Interviewer: How does a small protein grip a patch of hydrophobic side chains set among arginines, lysines and glutamates? It has to cover the nonpolar surface without stranding charges away from water. That is the problem at this mostly helical site on the NIF system FeS cluster assembly NifU N-terminal domain-containing protein from Williamsoniiplasma.

The target sequence is: MSFLHRRVMKQYTEQEMRKIIVERYSKPQNFSEQKPNLYAEVKLKLDTCSDQLNLFIKTANNLIIDVKFNGTGCAIATASADILCEMMKDESFEKAGELLNEYTHLIEHDQEVDANLLNDLIVFQNVYKQRARKKCATLFSNGLLTIIKGENNEK

The starting design, a 66-residue minibinder, is: MNVEPYKVGNKILGFTDDGIYLLDLKKKKMEPIDDDSDAFWNLLGFKISKDVSPEEIELFEKLLEQ

Structure prediction before any mutation:
Amino acid sequence: MSFLHRRVMKQYTEQEMRKIIVERYSKPQNFSEQKPNLYAEVKLKLDTCSDQLNLFIKTANNLIIDVKFNGTGCAIATASADILCEMMKDESFEKAGELLNEYTHLIEHDQEVDANLLNDLIVFQNVYKQRARKKCATLFSNGLLTIIKGENNEK
Amino acid sequence: MNVEPYKVGNKILGFTDDGIYLLDLKKKKMEPIDDDSDAFWNLLGFKISKDVSPEEIELFEKLLEQ
Repeated sequence: MSFLHRRVMKQYTEQEMRKIIVERYSKPQNFSEQKPNLYAEVKLKLDTCSDQLNLFIKTANNLIIDVKFNGTGCAIATASADILCEMMKDESFEKAGELLNEYTHLIEHDQEVDANLLNDLIVFQNVYKQRARKKCATLFSNGLLTIIKGENNEK
Repeated sequence: MNVEPYKVGNKILGFTDDGIYLLDLKKKKMEPIDDDSDAFWNLLGFKISKDVSPEEIELFEKLLEQ
């Protein structure tokens, strides 16, 4: 297990994982102040906190062309949204679903996960210890899951 | 020593080779912070930016060497 993870994935210390979260929160790369033209919008809210994110997505033929976001959220919600936007771009709905399901397992801490598949999402591996933050960590990914499952069903 | 600093309210959060440090800009006092502590996780609830001035970085580095 650890040999394969070292060869095909980035290895992060705990401090490095925390730094990535802070950096993605402080300067997100996939933040868009306005909904881009021809994108769909999904509003995402958590009733238990002030997190309000807008998910912007462009799809065609079961392919995710691009994902952006805006709104306000805690560091976990914002950083996970930013990394997910990057990882979803140009992915098929099938592969996106596999990644999103694996990420949910990481956050729920209910089974072993494929760190190579998760890539930079692995930085959230300790969020499960912070019960209040699990919902923040899956706010955006659940929005993506709903979209790709709904799109497949609407054919 | 290289420092990656972030601004959090009146504090500078710095990631260094020796760990994570929190500088209180009003008190000009630095403390190490455990990355798995409630104190660290609570910082993630505040606005964090990279808008750290050269003077703030210099103070951080000076106090880090003490």

Designer: Nothing here is measured in an assay; every structure and every effect on binding is a model's prediction. At the start, the binder's Y6, F15 and I48 surround the target's V22. A binder helix carrying F40, W41 and L44 reaches the target's R18, A75 and R133. Each mutant is compared with its parent, the best design so far.

Interviewer: What's the likely effect of F15Y, F40M and I48L?

Designer: Likely a large loss in binding. The parent's F15 lies against the target's Q15, R18, K19 and V22, while F40 meets R18 and I48 covers V22 and Y25. The mutant has no reliable placement, so I can't divide the blame.

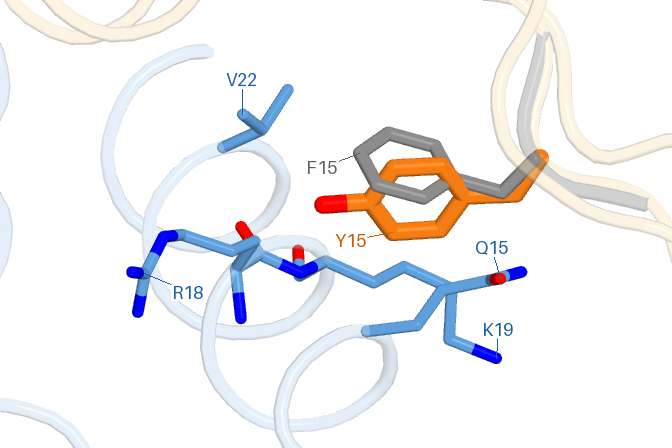
F15Y is overlaid on the parent's pose near target Q15, R18, K19 and V22, with the old side chain gray, the new one orange and target residues blue. In every panel, a dashed line is a polar contact in that particular model; the text follows the consensus of the predictions, so the two can differ.

Interviewer: How does a mutant with E4N, Y6F and F15H compare with the parent?

Designer: It is predicted to bind far more weakly, and its pose is uncertain. Asparagine cannot keep E4's salt bridge to target K19, position 6 loses a hydroxyl, and histidine makes position 15 more polar. Any of these strand changes could contribute.

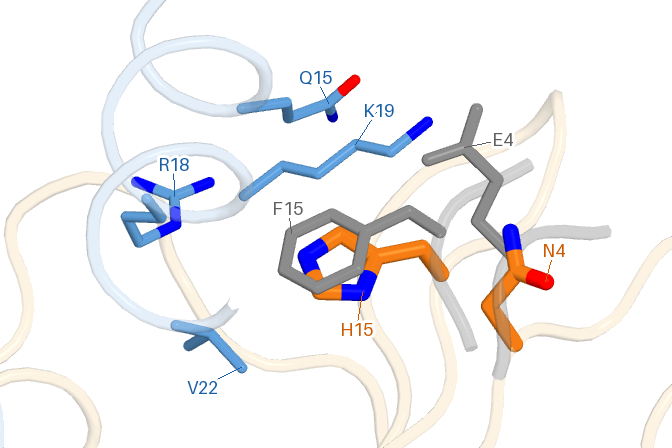
F15H and E4N are shown with target Q15, R18, K19 and V22.

Interviewer: I need a binder at least as good as the parent. Does F15K with N42K and F46L clear that bar?

Designer: No, it is predicted to fall far short, with no dependable pose. Lysines at 15 and 42 would sit near the target's R18, K19 and R133, so repulsion is plausible. F46 bonds to target Y25 through its backbone, which says little about the leucine.

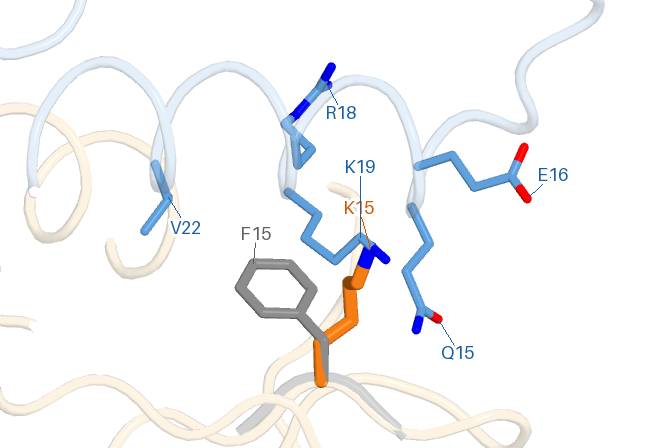
F15K is overlaid on the parent's pose beside target Q15, E16, R18, K19 and V22.

Interviewer: How's binding affected by G19S, I20H and I48K?

Designer: Very negatively, in the prediction. The parent's G19 and I20 sit on a strand beside target Q15, and I48 reaches from a loop to target V22 and Y25. Replacing both isoleucines with polar residues may spoil that packing, though the new contacts are unresolved.

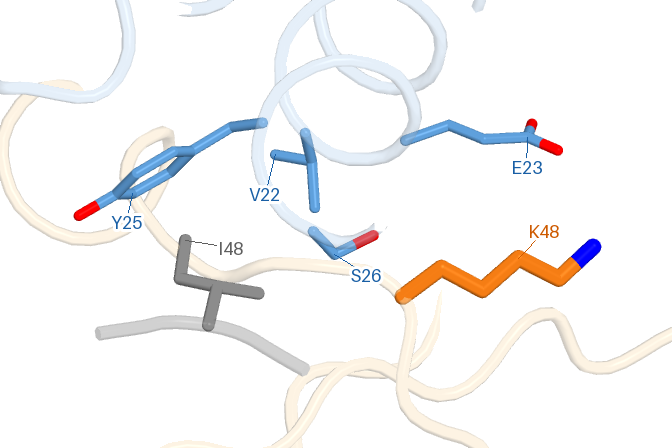
I48K is overlaid on the parent's pose beside target V22, E23, Y25 and S26.

Interviewer: What should I expect from E4K, K47R and I48M?

Designer: Likely a steep drop in binding. The changes reverse the charge facing target K19, alter a loop residue that grazes target Y25, and put a flexible chain in place of branched I48. Without a trustworthy pose, their effects can't be separated.

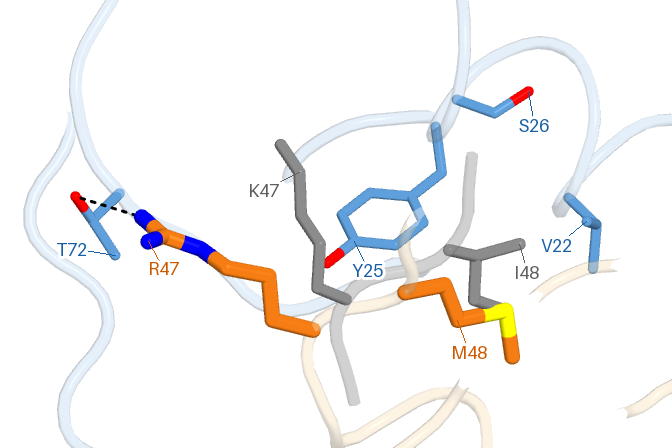
I48M and K47R appear with target V22, Y25, S26 and T72.

Interviewer: Describe how Y6H with N42D and K47L binds relative to the parent.

Designer: Much more weakly, by prediction, and in no settled orientation. N42 and K47 only brush the target, whereas Y6 rests on its V22, E23 and S26. That makes the smaller, polar histidine a suspect, though it isn't isolated.

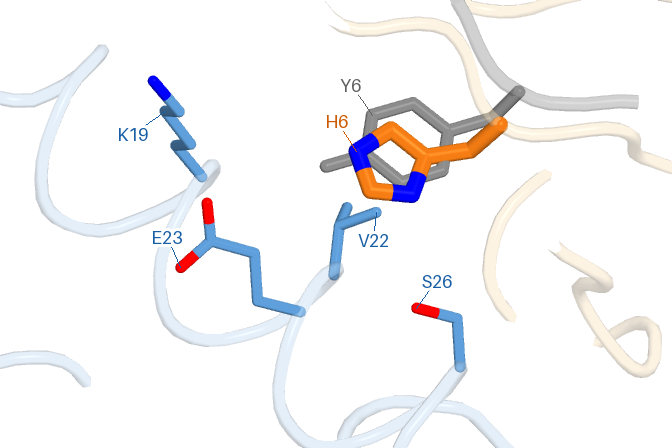
Y6H is shown beside target K19, V22, E23 and S26.

Interviewer: Does a mutant with F40D, F46K and I48W at least match the parent?

Designer: No, its predicted binding is far below it. Two aromatic residues become charged, including the one against target R18, and a bulky ring replaces I48 beside target V22 and Y25. Lost packing and crowding are both possible, but the model can't place this mutant convincingly.

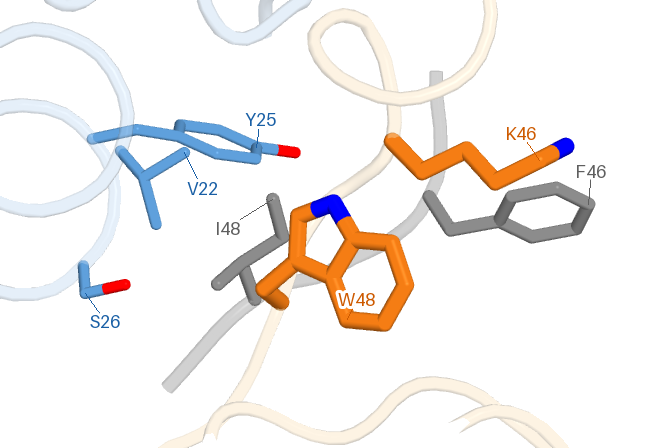
I48W and F46K appear with target V22, Y25 and S26.

Interviewer: How does Y6F alone affect binding?

Designer: Very positively, the model predicts, and this becomes the parent. The ring still lies on the target's V22, E23 and S26, so removing the hydroxyl may spare the cost of burying a polar group. Elsewhere, binder I20, F40 and L44 gain packing on target R18, V22 and I76, respectively. Binder D35 loses its hydrogen bond to target Q15, and D36 and W41 lose contact with target R18. Y6F's earlier companions, E4N and F15H, apparently mask its benefit.

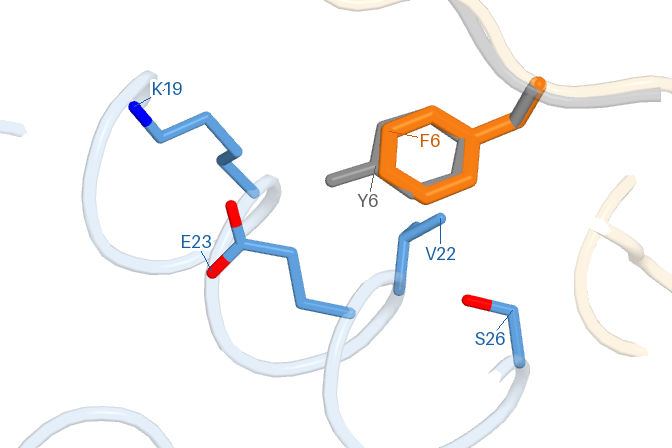
Y6F is shown beside target K19, V22, E23 and S26.

Interviewer: What's the likely effect of F6R?

Designer: Likely a major loss in binding, with no clear pose. Arginine might seem a partner for target E23, but the ring it replaces also covers target V22. I infer that nonpolar cover matters more here than a possible charge pair.

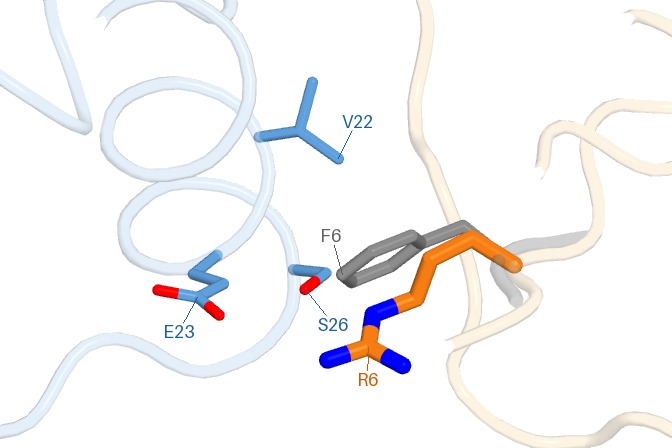
F6R is overlaid on the parent's pose near target V22, E23 and S26.

Interviewer: How does I20V compare with the parent?

Designer: It is expected to bind more weakly. Isoleucine reaches target Q15 and R18, while valine, one carbon shorter, reaches only Q15. Binder F40 also loses target V22, and W41 loses its packing on target R133. New contacts, including a salt bridge from D36 to target K129, apparently don't compensate.

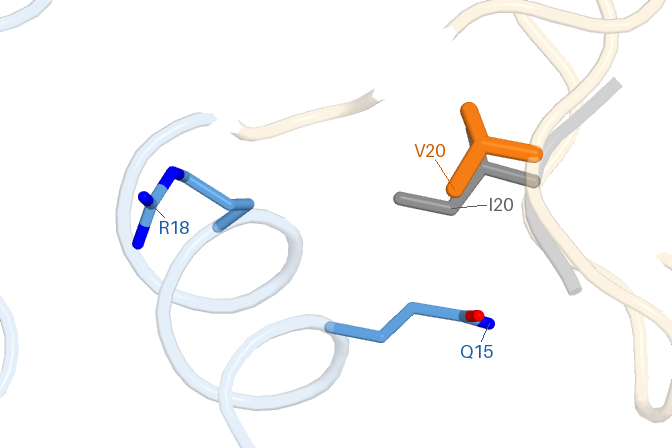
I20V is shown with target Q15 and R18.

Interviewer: Is F15A with F40D and K47I at least as good as the parent?

Designer: No, it is computed to be far weaker. The parent's F15 and F40 both lie against target R18 and V22, while K47 hardly meets the target. Removing both rings probably uncovers that patch, although the mutant's placement is uncertain.

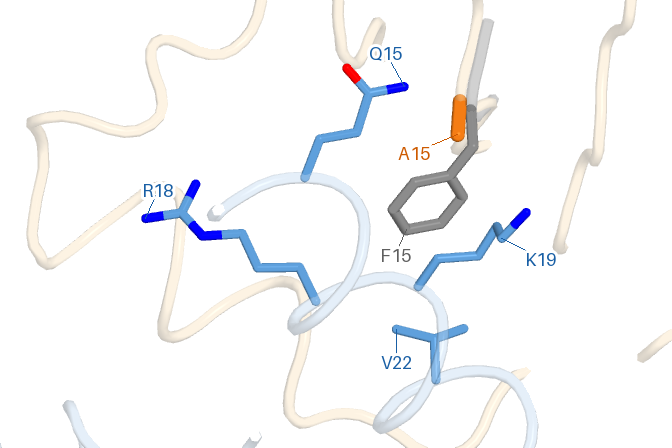
F15A is overlaid on the parent's pose near target Q15, R18, K19 and V22.

Interviewer: How's binding affected by F15M, G19S and F46K?

Designer: Negatively, by a wide predicted margin. Methionine stays hydrophobic but lacks the flat face that F15 offers target R18, K19 and V22. Losing glycine's backbone freedom or adding charge near target Y25 could also matter, and there is no firm pose to decide it.

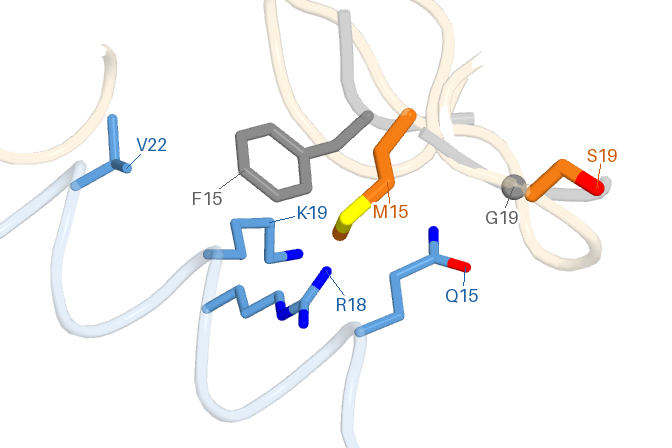
F15M and G19S are overlaid on the parent's pose near target Q15, R18, K19 and V22.

Interviewer: What are D34E, F40W and G45D likely to do?

Designer: Likely bring a gain in binding, and all three carry forward. E34 makes a backbone hydrogen bond to target R18, which D34 only skims. W40 keeps the contacts with target R18 and V22 using a broader ring. D45 forms a salt bridge with target R133, where glycine has no steady contact. Binder D35 also trades its backbone bond to target R18 for a salt bridge, and D36 pairs with target K129. Both packing and charge pairing may help.

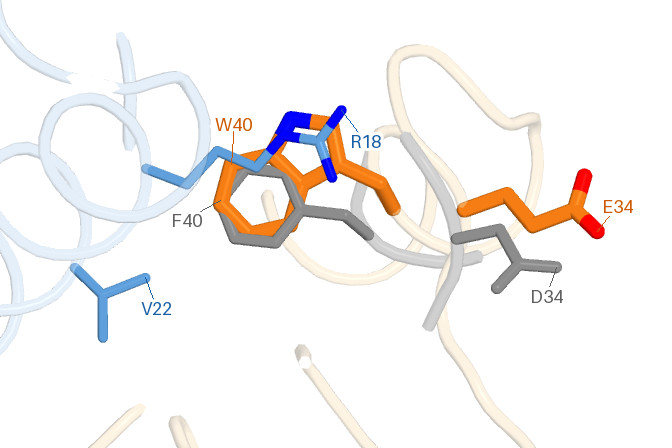
F40W and D34E appear with target R18 and V22.

Interviewer: Describe how I48L alone binds compared with this parent.

Designer: Far more weakly, according to the model. Yet leucine still touches target V22 and Y25, and binder W41 even gains contact with target I76, so the contacts don't explain it. Isoleucine branches closer to the backbone, which may matter for the loop's shape or fit.

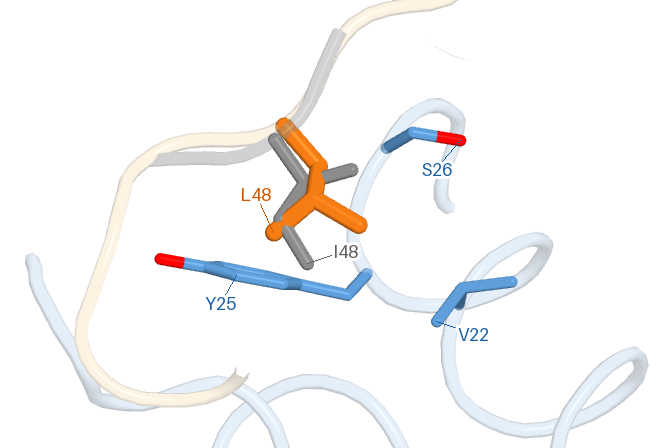
I48L is shown beside target V22, Y25 and S26.

Interviewer: Does F6K with D45Q and I48V meet the parent's standard?

Designer: No, the prediction puts it far short and leaves its pose undetermined. It gives up the ring on target V22, neutralizes the partner of target R133, and shortens the side chain against target Y25. Each could be costly.

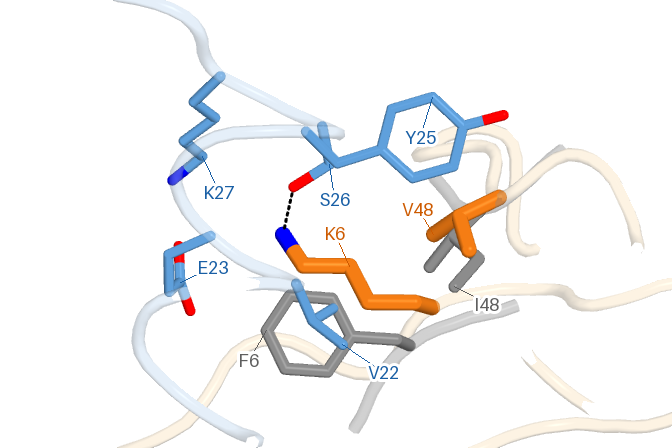
F6K and I48V appear with target V22, E23, Y25, S26 and K27.

Interviewer: What happens to binding with E34D, W40F and F46D?

Designer: It is predicted to suffer greatly. Position 34 loses its bond to target R18, and the smaller ring at 40 keeps R18 but loses target V22. D46 retains the backbone bond to target Y25. Two changes simply restore earlier residues, so the size of the loss casts suspicion on the new charge at 46, without proving it responsible.

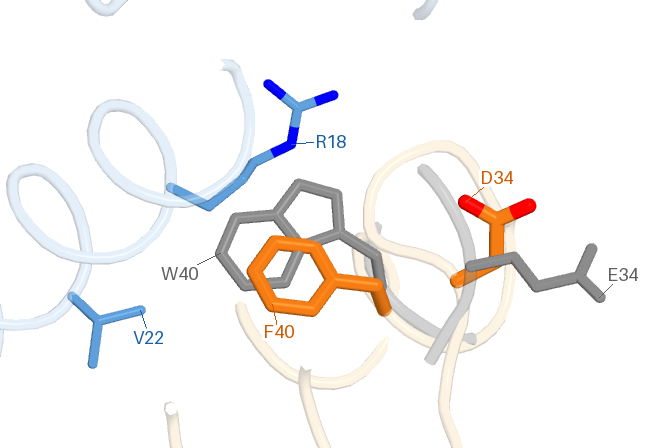
W40F and E34D are shown with target R18 and V22.

Interviewer: What's the likely effect of E4I, L44F and S49L?

Designer: Likely a large loss in binding, with no credible placement. The parent's L44 nestles against target A75 and I76 and bonds backbone to backbone with A75, an approach a ring might obstruct. E4I also removes the salt bridge to target K19, while S49 has little contact to lose.

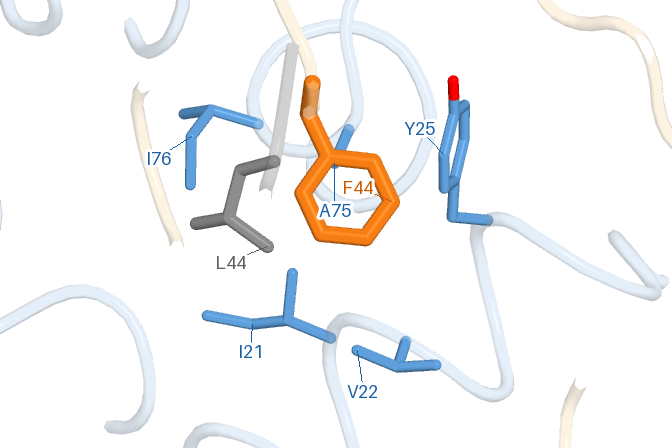
L44F is shown among target I21, V22, Y25, A75 and I76.

Interviewer: How does E4K with S49T and K50R bind relative to the parent?

Designer: More tightly, as modelled, so it becomes the parent. Where K50 only grazes target S26, R50 hydrogen-bonds to it and to the backbone of target E23, and leans on target K27. K4 still touches target K19, losing the salt bridge but also the like-charge encounter with E23. T49, like serine, just brushes S26. The arginine is an attractive explanation, but no mutant isolates it.

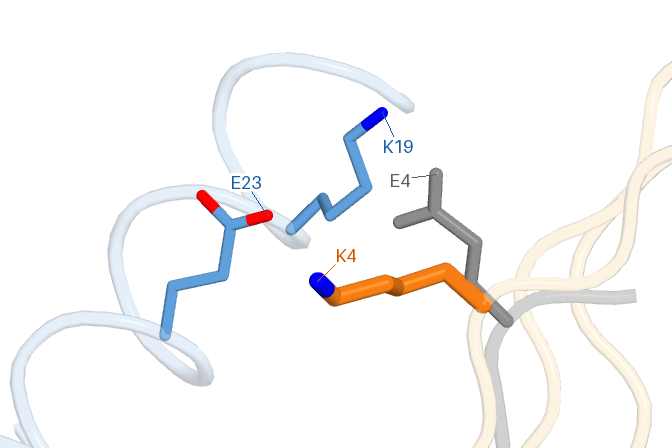
E4K is shown beside target K19 and E23.

Interviewer: Does D18S with E31Q and D38Q hold up against the parent?

Designer: Yes, it roughly matches it in predicted binding, and the parent stays. None of these three binder acids contacts the target steadily, and among their replacements only Q38 makes slight contact, with target Q130. That probably explains why so little shifts, although binder D35 loses its packing on target R18.

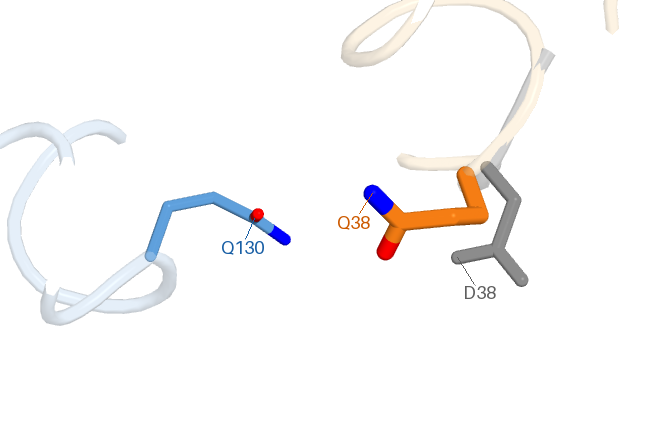
D38Q is shown near target Q130.

Interviewer: Which design comes out best overall?

Designer: The one carrying E4K, Y6F, D34E, F40W, G45D, S49T and K50R. It is predicted to bind far better than the start, with a confidently modelled interface.

Its sequence is: MNVKPFKVGNKILGFTDDGIYLLDLKKKKMEPIEDDSDAWWNLLDFKITRDVSPEEIELFEKLLEQ

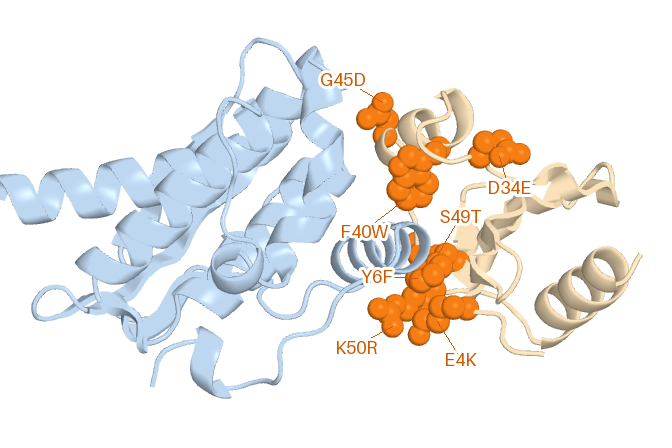
The whole final complex shows the target in pale blue and the binder in pale orange, with side chains that differ from the start as orange spheres.

Interviewer: So what does this target want from a binder?

Designer: The predictions favor closely fitted nonpolar side chains around the target's V22 and Y25 and along its R18. Single changes give the clearest evidence: binder position 6 prefers phenylalanine to tyrosine or arginine, 20 prefers isoleucine to valine, and 48 prefers isoleucine even to leucine. Combined changes suggest, less firmly, keeping F15 and F46, a broad aromatic at 40, and L44 against target A75 and I76. Binder W41 covers target N126, V127, Q130 and R133, though no mutant varies it.

Around that core, the favored design pairs its acids D35, D36 and D45 with the target's R18, K129 and R133, and offers hydrogen bonds from R50 to target E23 and S26. Backbone bonds from binder T16, L44 and F46 reach target Q15, A75 and Y25. Position 4 can do without its salt bridge, at least alongside T49 and R50, and the binder's acids at 18, 31 and 38 seem dispensable. The predictions argue against putting charged or polar residues into the nonpolar contacts, trimming those side chains, or assuming that hydrophobic residues of similar size are interchangeable.